The target is bis(5'-nucleosyl)-tetraphosphatase (symmetrical) from Tissierellia bacterium.

Target sequence: MTIKEIDKLVKPILSKRKYDHSRRTAELAKQLAKTYGASQKKAVKAALLHDVGYFIGRSKKDRSLSHAGISARYAKRIGIKDKSVLSAIEWHTVGQPGLDTLGKIIFLADGIEPGRKFPMVDIIRRLAFKDLDAAILMFIQVSRTYLHQKGKRMSTHTIQMRDEIVKKRKLNGVR

Starting minibinder: MDKEDIKEIVKELLKFLKRAIKKGDREEFREFYEDFRLLAIVISPELVKEFDKETKKFLDFYDAFIR

Backbone model:
């Protein structure tokens, strides 16, 4: 399934706001994929599909799934077979330990695409092109402090992803 | 990451610590401080140095106020 075919499928499903967000996410994800040697085509496909689950009707089996889970199921139904693309869609909101480079790119691009407005977002965007994991850590930390101030808890998946990156960097930083 | 980015990061992180101090929320301050310092450690030595420099005054003040 081509990017053009995916774009035609998602545009009528998404609200205008979500479609524009998905297009901005796709462009940033494409640029990050180029920087880090990941597939630009897979990054665009994952980004275009990542939010469709907000607008797709739910079956009884789907009642417990997040919009990210519904989006991944829809992507599989329309013929997306690539596990990396499906994983990037499924975990784009909360992340997960063990995400590959594509999954990290989609997680971060969703959070910092040019339409996002919050303190430090410009710093995180610059850092994203220099050190993907550091940009992710910065984004997670900013998100955690704002959730805490609103009395909300961060997902354990996000915390585990952060802890994995921190552990890896501590081992490298020992030198 | 250049010096101006480092200073801006620390400046933004300090806003959260200052807010916790203003609320008198010791647990929030400790949690944010520990999280932010760990973040700085794993990103770069220059960020740690700037963070420690700018937060030193809050640790002394916090200890005196709480104890």
């Amino acid at each position: 399934m081509t990017i053009k075919e995916i774009d035609k499928l998602v545009k009528p499903i998404l609200s205008k706001r979500k479609y524009d967000h998905s297009r901005r996410t796709a462009e940033l994800a494409k640029q990050l994929a180029k920087t880090y040697g990941a597939s630009q085509k897979k990054a665009v496909k994952a980004a275009l599909l990542h939010d469709v689950g907000y607008f797709i009707g739910r079956s009884k089996k789907d009642r417990s799934l997040s919009h990210a889970g519904i989006s991944a199921r829809y992507a599989k139904r329309i013929g997306i077979k690539d596990k990396s693309v499906l994983s990037a869609i499924e975990w784009h909101t909360v992340g997960q330990p063990g995400l590959d480079t594509l999954g990290k790119i989609i997680f971060l691009a969703d959070g910092i695409e040019p339409g996002r407005k919050f303190p430090m977002v410009d710093i995180i965007r610059r850092l994203a092109f220099k050190d993907l994991d550091a940009a992710i850590l910065m984004f997670i930390q900013v998100s955690r402090t704002y959730l805490h101030q609103k009395g909300k808890r961060m997902s354990t998946h996000t915390i585990q992803m952060r802890d994995e990156i921190v552990k890896k960097r501590k081992l490298n930083g020992v030198r | 990451m250049d010096k101006e980015d480092i200073k801006e990061i620390v400046k933004e992180l300090l806003k959260f610590l200052k807010r916790a101090i203003k609320k008198g929320d010791r647990e929030e301050f400790r949690e944010f401080y520990e999280d932010f310092r760990l973040l700085a450690i794993v990103i770069s030595p220059e960020l740690v140095k700037e963070f420690d420099k700018e937060t030193k005054k809050f640790l002394d003040f916090y200890d005196a106020f709480i104890r």

Every structure and every effect on binding described here is computed, not measured.

## Round 1: Position 2

Asp2→Glu lengthens a binder loop residue that has no stable contact with the target. The modelled interface is essentially unchanged, so we keep the starting design. Glu2 only grazes the target's Lys130, probably too lightly to matter.

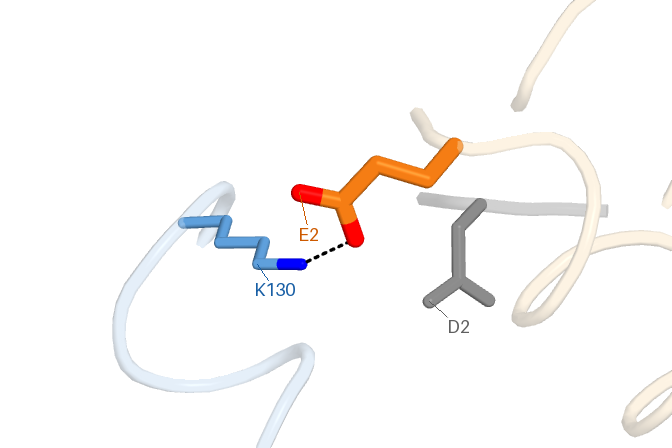
Asp2→Glu beside target Lys130, with the old side chain gray, the new one orange and target residues blue. These views use one predicted model apiece and draw its polar contacts as dashes; only those that persist from model to model count as bonds in the text.

## Round 2: Position 9

Ile9→Met alters a helix 1 residue nestled against the target's Met120, Ile123 and Met138. Predicted binding stays about level, and Ile9 is retained. Methionine loses Met120 but keeps the others, suggesting that this hydrophobic patch accepts more than one shape.

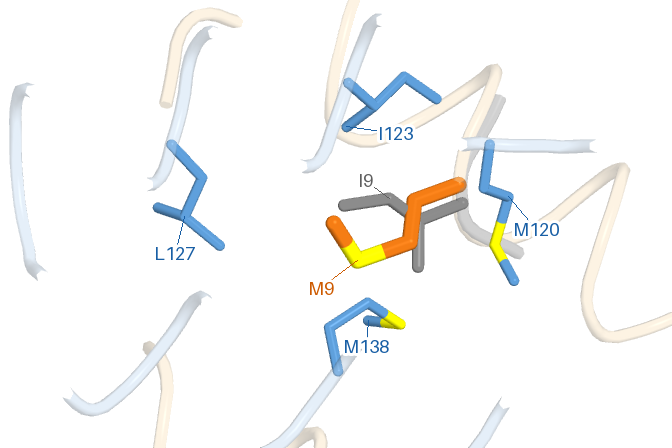
Ile9→Met among target Met120, Ile123, Leu127 and Met138.

## Round 3: Positions 16, 31, 38 and 42

Next comes Phe16→Met + Glu31→Phe + Leu38→Glu + Val42→Ile. On the target, Phe16 touches Thr145, Tyr146 and Gln149, Glu31 pairs with Arg144, Leu38 meets Val166, and Val42 spans Val166 and Arg169. The variant is inferior by the score.

Phe31 lies against target Arg144 and His148, and Ile42 preserves valine's contacts, but Met16 makes only glancing contact and Glu38 disengages. Lost hydrophobic packing at 16 and 38 is a plausible cause.

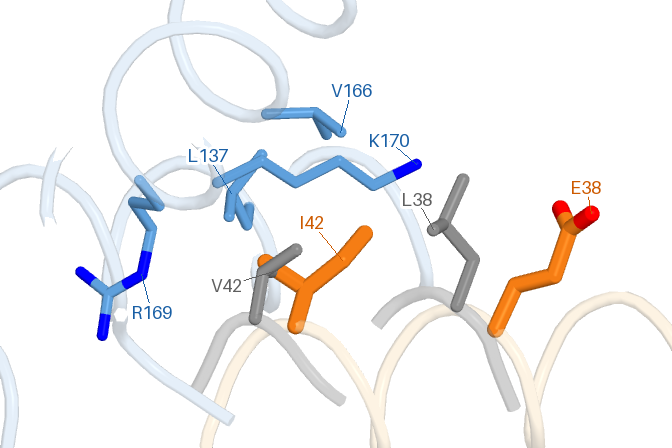
Val42→Ile + Leu38→Glu near target Leu137, Val166, Arg169 and Lys170.

## Round 4: Position 31

Glu31→Leu replaces a helix 2 acid that forms a salt bridge with target Arg144. The modelled interface improves, making this the best design so far.

Leu31 rests against target His148. The binder's Asp35 still pairs with Arg144 and adds a backbone hydrogen bond with target Gln141, although Phe36 and Leu39 lose their packing there. Perhaps one acid suffices for the arginine, leaving position 31 more useful as a nonpolar surface.

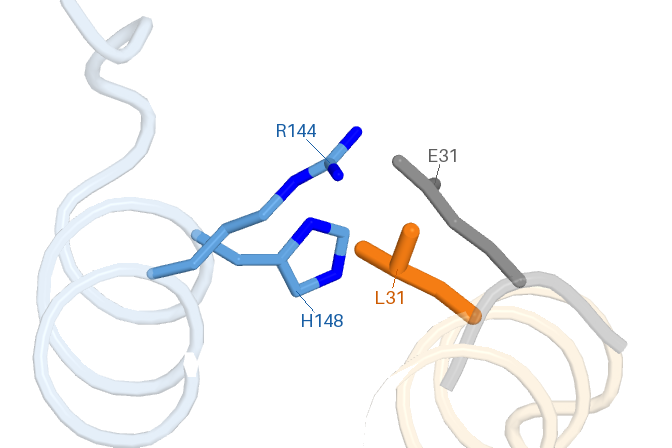
Glu31→Leu beside target Arg144 and His148.

## Round 5: Position 22

Lys22→Asp reverses a helix 1 charge with no lasting target partner. By the score it is about equal to the round 4 design, which we keep. Aspartate finds no partner either, presumably explaining the indifference.

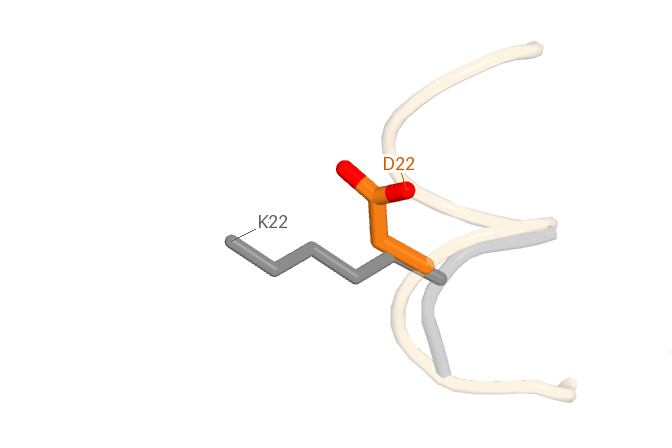
Lys22→Asp, with no target residue near enough to draw.

## Round 6: Positions 8, 12, 16 and 35

The mutations are Glu8→Trp + Glu12→Arg + Phe16→Leu + Asp35→Pro. Between them, the glutamates contact target Met120, Ile123 and Arg126; Phe16 touches Thr145 and Tyr146, and Asp35 holds Gln141 and Arg144. This combination is predicted to bind far worse.

The binder shifts. Trp8 and Arg12 reach target Asp122, Leu16 moves to Pro119, and Pro35 touches Gln141 without the Arg144 salt bridge. Proline lacks the amide hydrogen a helix needs, so it is a natural suspect, though not tested alone.

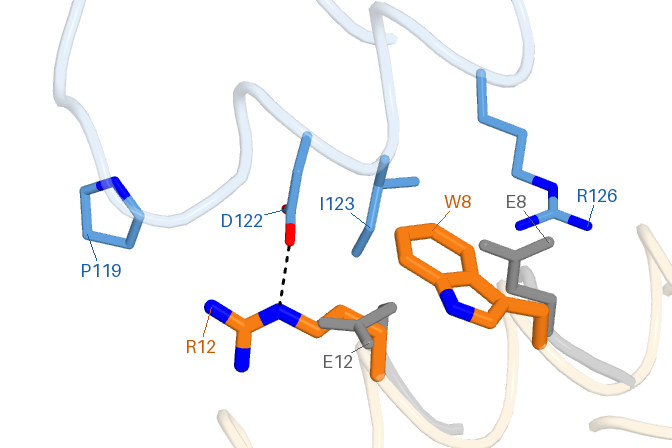
Glu12→Arg + Glu8→Trp near target Pro119, Asp122, Ile123 and Arg126, with the old binder superposed on the new pose.

## Round 7: Positions 12, 35, 48 and 66

Here we have Glu12→Ile + Asp35→Glu + Val48→Leu + Ile66→Leu. Glu12 lies on target Met120 and Ile123, Asp35 engages Gln141 and Arg144, and the two helix 3 residues make no persistent contact. The result is superior by the score, and all four mutations join Leu31 in the best design so far.

Ile12 sits against target Met120, arguably a better match than a carboxylate. Glu35 hydrogen-bonds to Gln141 and preserves the Arg144 salt bridge, while both new leucines stay off the interface. We cannot divide the credit.

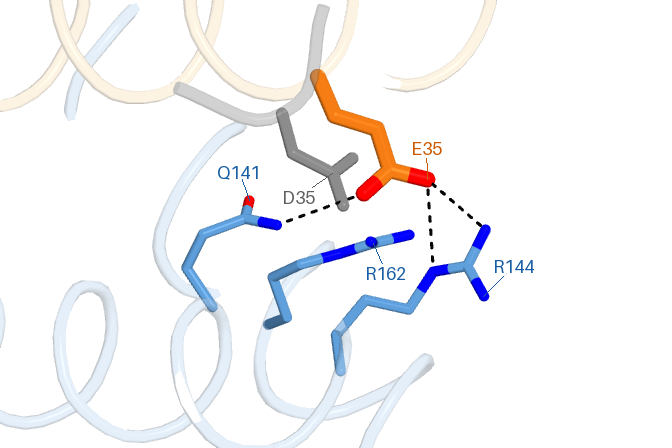
Asp35→Glu with target Gln141, Arg144 and Arg162.

## Round 8: Position 2

Asp2→Glu returns in the new background, where Asp2 still lacks a regular partner. Predicted binding hardly moves, and Asp2 stays. Glu2 now forms a salt bridge with target Lys130, but an ion pair from a loop may barely repay its cost in lost water and mobility.

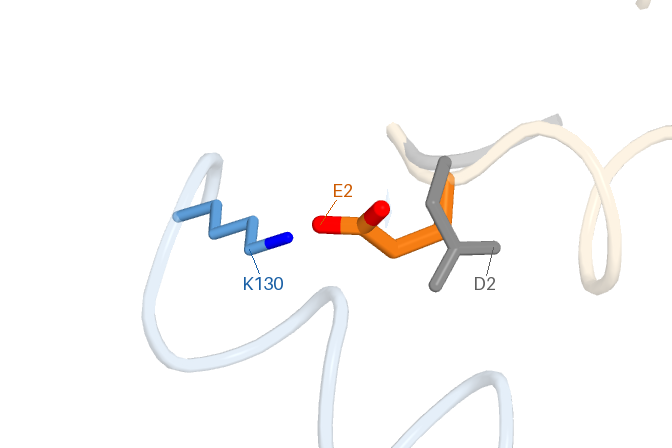
Asp2→Glu next to target Lys130.

## Round 9: Positions 9, 31, 38 and 39

This round combines Ile9→Val + Leu31→Ala + Leu38→Ile + Leu39→Lys. Ile9 occupies the target's Met120 patch, Leu31 now just brushes Arg144, Leu38 meets Val166, and Leu39 covers Leu137, Met138 and Gln141. The modelled interface deteriorates sharply.

Val9 keeps its patch, while Ala31 and Ile38 make faint contacts. Lys39 hydrogen-bonds to target Gln141 but loses Met138 and approaches Arg162. A positive charge in a largely hydrophobic site, beside another positive charge, is the likeliest problem.

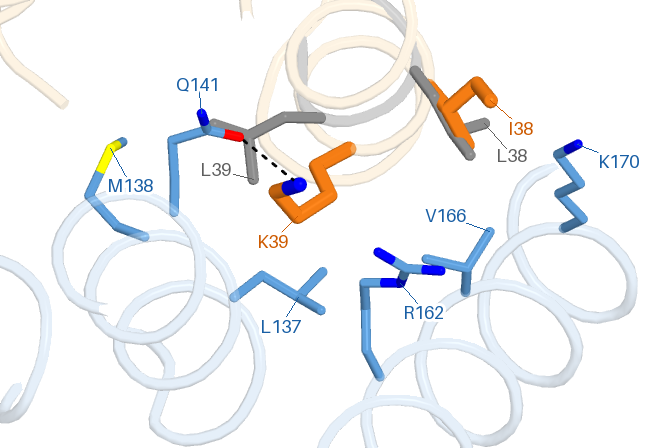
Leu39→Lys + Leu38→Ile among target Leu137, Met138, Gln141, Arg162, Val166 and Lys170.

## Round 10: Positions 8, 19, 32 and 35

Now take Glu8→Tyr + Arg19→Gln + Phe32→Gly + Glu35→Asp. Across the interface, Glu8 touches Ile123, Arg19 skims Gln149, Phe32 leans on Arg144 and His148, and Glu35 links Gln141 and Arg144. Predicted binding is much worse.

Tyr8 adds target Met120, Gln19 remains marginal, and Asp35 pairs with Arg144 and Arg162 without the Gln141 hydrogen bond. Gly32 gives up the ring's packing and may loosen helix 2, which could outweigh the added contacts.

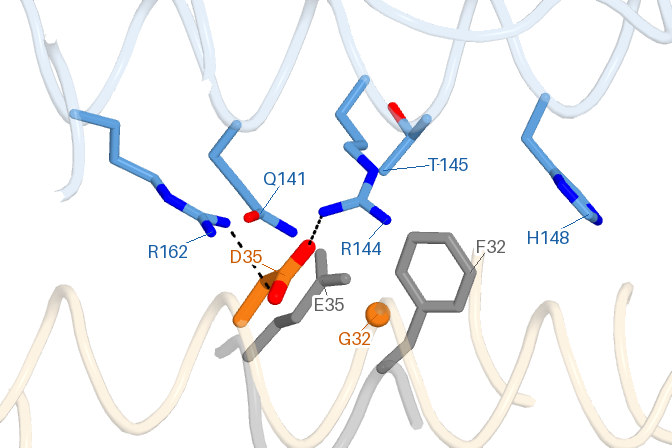
Glu35→Asp + Phe32→Gly facing target Gln141, Arg144, Thr145, His148 and Arg162.

## Round 11: Position 9

Ile9→Ala trims the side chain touching target Met120, Ile123 and Met138. The two designs are comparable by the score, so Ile9 remains. Ala9 reaches only Met120, but the binder's Met1 picks up Met138 and Ile12 gains target Pro119, so neighbours may compensate.

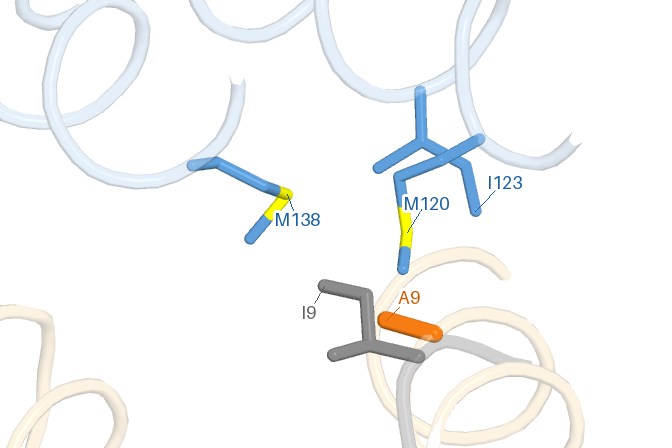
Ile9→Ala against target Met120, Ile123 and Met138.

## Round 12: Positions 28, 31, 35 and 36

Glu28→Ser + Leu31→Phe + Glu35→Asp + Phe36→Leu all fall on helix 2. Glu28 hydrogen-bonds to target His148, while Leu31, Glu35 and Phe36 gather around Gln141 and Arg144. The variant is far inferior by the score.

Ser28 scarcely reaches His148. Phe31 contacts Arg144, Leu36 keeps Gln141, and Asp35 again trades the Gln141 hydrogen bond for a salt bridge with target Arg162. The shorter polar side chains may fit less well, though no mutation is isolated.

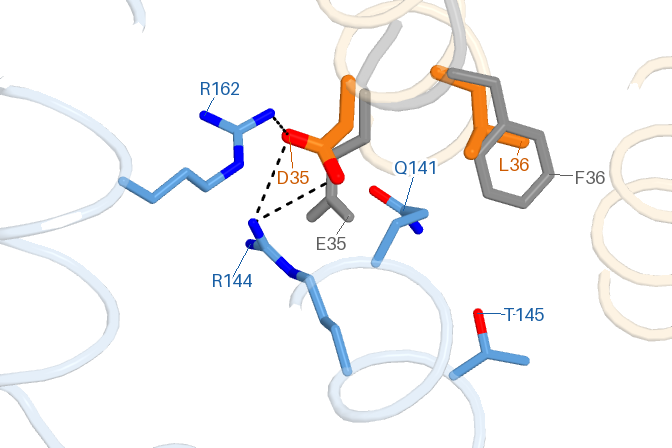
Glu35→Asp + Phe36→Leu near target Gln141, Arg144, Thr145 and Arg162.

## Round 13: Position 5

Asp5→Trp changes a helix 1 residue that touches target Ile123 and pairs with Arg126. The modelled interface deteriorates greatly. Trp5 spreads over target Arg126, Leu127 and Lys130, and the binder's Glu8 takes up the salt bridge, while Phe16 and Phe32 lose contacts. This basic patch seems to prefer a small acid at position 5 to a bulky ring.

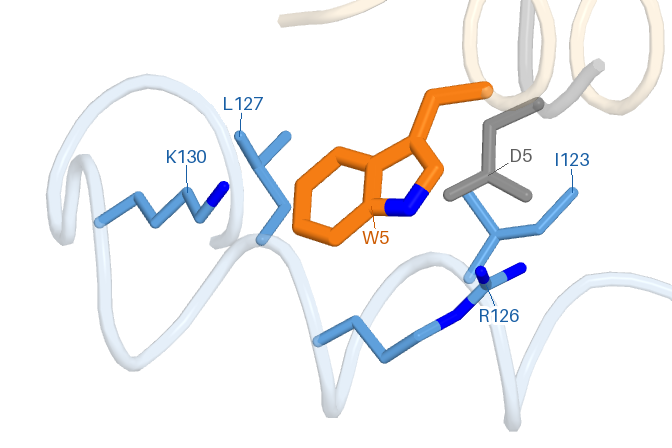
Asp5→Trp among target Ile123, Arg126, Leu127 and Lys130.

## Round 14: Position 43

Ile43→Asn alters a helix 2 residue that sits on target Ala134 and shares a backbone hydrogen bond with Arg169. The mutant is predicted to bind far worse. Asn43 still touches Ala134, but the hydrogen bond disappears. Placing a polar amide against that nonpolar surface is probably the larger cost.

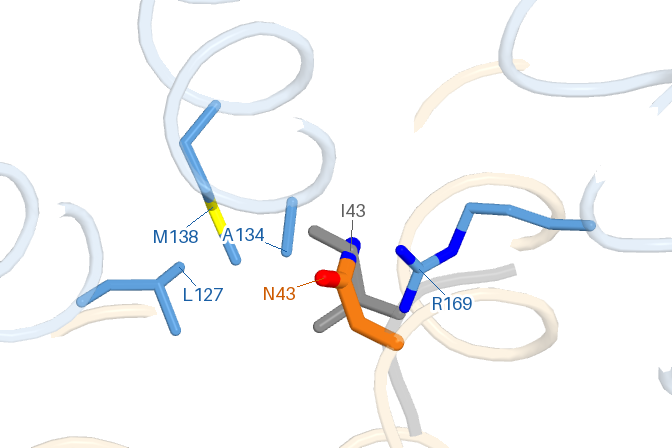
Ile43→Asn with target Leu127, Ala134, Met138 and Arg169.

## Round 15: Positions 5, 35, 36 and 42

The set is Asp5→Ser + Glu35→Tyr + Phe36→Leu + Val42→Thr. The acids pair with target Arg126 and Arg144 respectively, Phe36 touches Gln141, and Val42 meets Val166 and Arg169. By the score, the outcome is greatly inferior. The binder cannot be placed reliably, so its new contacts are unknown, though removing both acids plausibly contributes.

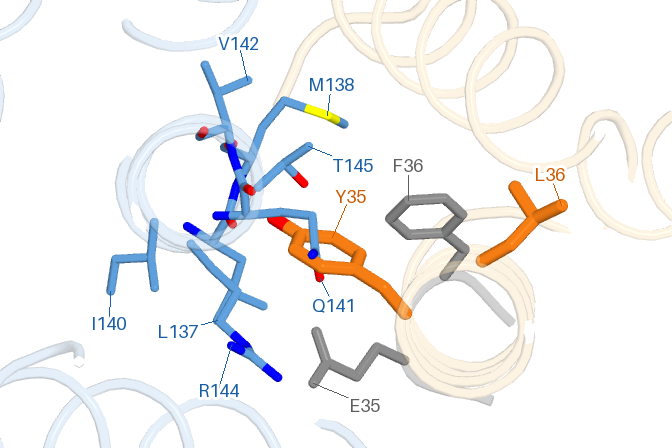
Glu35→Tyr + Phe36→Leu superposed on the earlier design's pose, near target residues including Leu137, Met138, Gln141, Arg144 and Thr145.

## Round 16: Position 16

Phe16→Ser removes a helix 1 ring lying against target Thr145 and Gln149. The modelled interface holds roughly steady, and we keep Phe16. Ser16 only brushes Thr145, so the ring apparently contributes less than its size suggests.

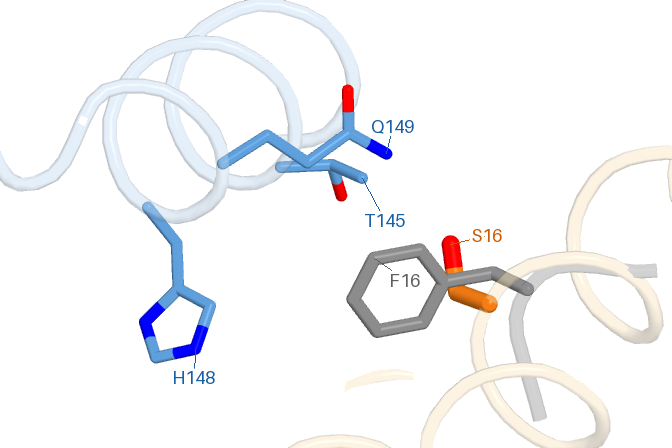
Phe16→Ser beside target Thr145, His148 and Gln149.

## Round 17: Positions 5, 12, 32 and 36

Consider Asp5→Tyr + Ile12→Phe + Phe32→Trp + Phe36→Tyr. On the target, Asp5 engages Ile123 and Arg126, Ile12 meets Met120, Phe32 covers Arg144 and His148, and Phe36 touches Gln141. Binding is predicted to be much worse.

All the new rings make contact, with Tyr5 hydrogen-bonding to the target's backbone and Tyr36 to its Thr145. However, position 5 loses its salt bridge and Glu28 its hydrogen bond to target His148. The ring at 5 echoes round 13, although crowding elsewhere could also matter.

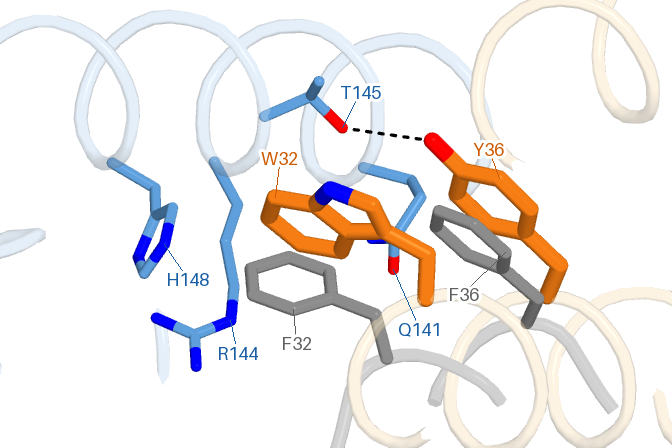
Phe32→Trp + Phe36→Tyr facing target Gln141, Arg144, Thr145 and His148.

## Round 18: Position 1

Met1→Phe changes the binder's first residue, which rests on target Leu127. The modelled interface deteriorates. Phe1 keeps Leu127 and adds Met138, while the binder's Asp5 and Phe32 slip from target Ile123 and Arg144 respectively. The rigid ring may disturb the fit, but these mixed changes give no clear explanation.

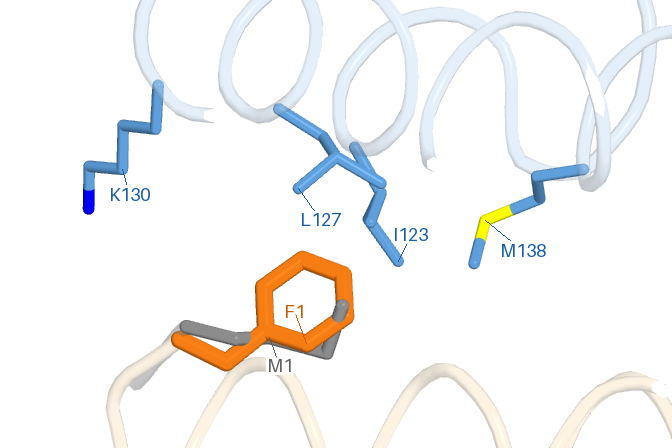
Met1→Phe among target Ile123, Leu127, Lys130 and Met138.

## What the target wants

The best design overall comes from round 7. It carries Glu12→Ile + Glu31→Leu + Asp35→Glu + Val48→Leu + Ile66→Leu, has a confidently modelled interface, and is predicted to bind far better than the start.

Final sequence: MDKEDIKEIVKILLKFLKRAIKKGDREEFRLFYEEFRLLAIVISPELLKEFDKETKKFLDFYDAFLR

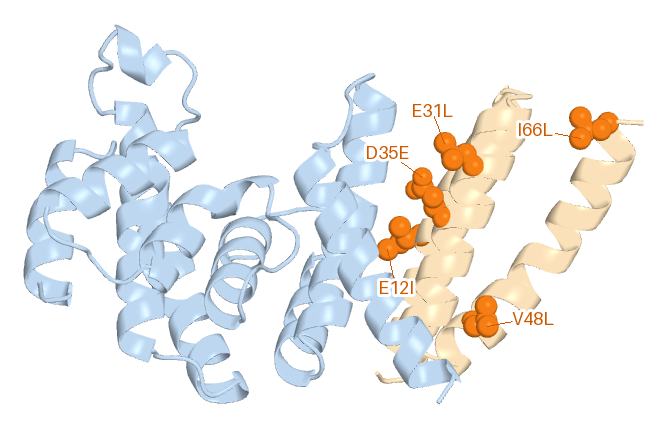
The final complex, with the target pale blue, the binder pale orange and mutated side chains as orange spheres.

On binder helix 1, the predictions favor a small acid at 5 for target Arg126, and nonpolar side chains at 9, 12 and 13 around target Met120. Just ahead of that helix, methionine is preferred to phenylalanine at 1.

On helix 2, they favor leucine over glutamate at 31, and a hydrophobic strip at 38, 39, 42 and 43 facing target Ala134, Leu137, Met138 and Val166. The preferred design also sets Glu28 and Phe32 against target His148, Phe36 against Gln141, and Glu35 between Gln141 and Arg144. Of these helix 2 positions, only 31 and 43 are tested singly.

Binder positions 2, 9, 16 and 22 tolerate the single mutations tried. The predictions argue against a bulky ring at 5 or a polar residue at 43 and, less directly, against charge in the hydrophobic strip or proline and glycine within helix 2. Additional contacts alone do not ensure better predicted binding.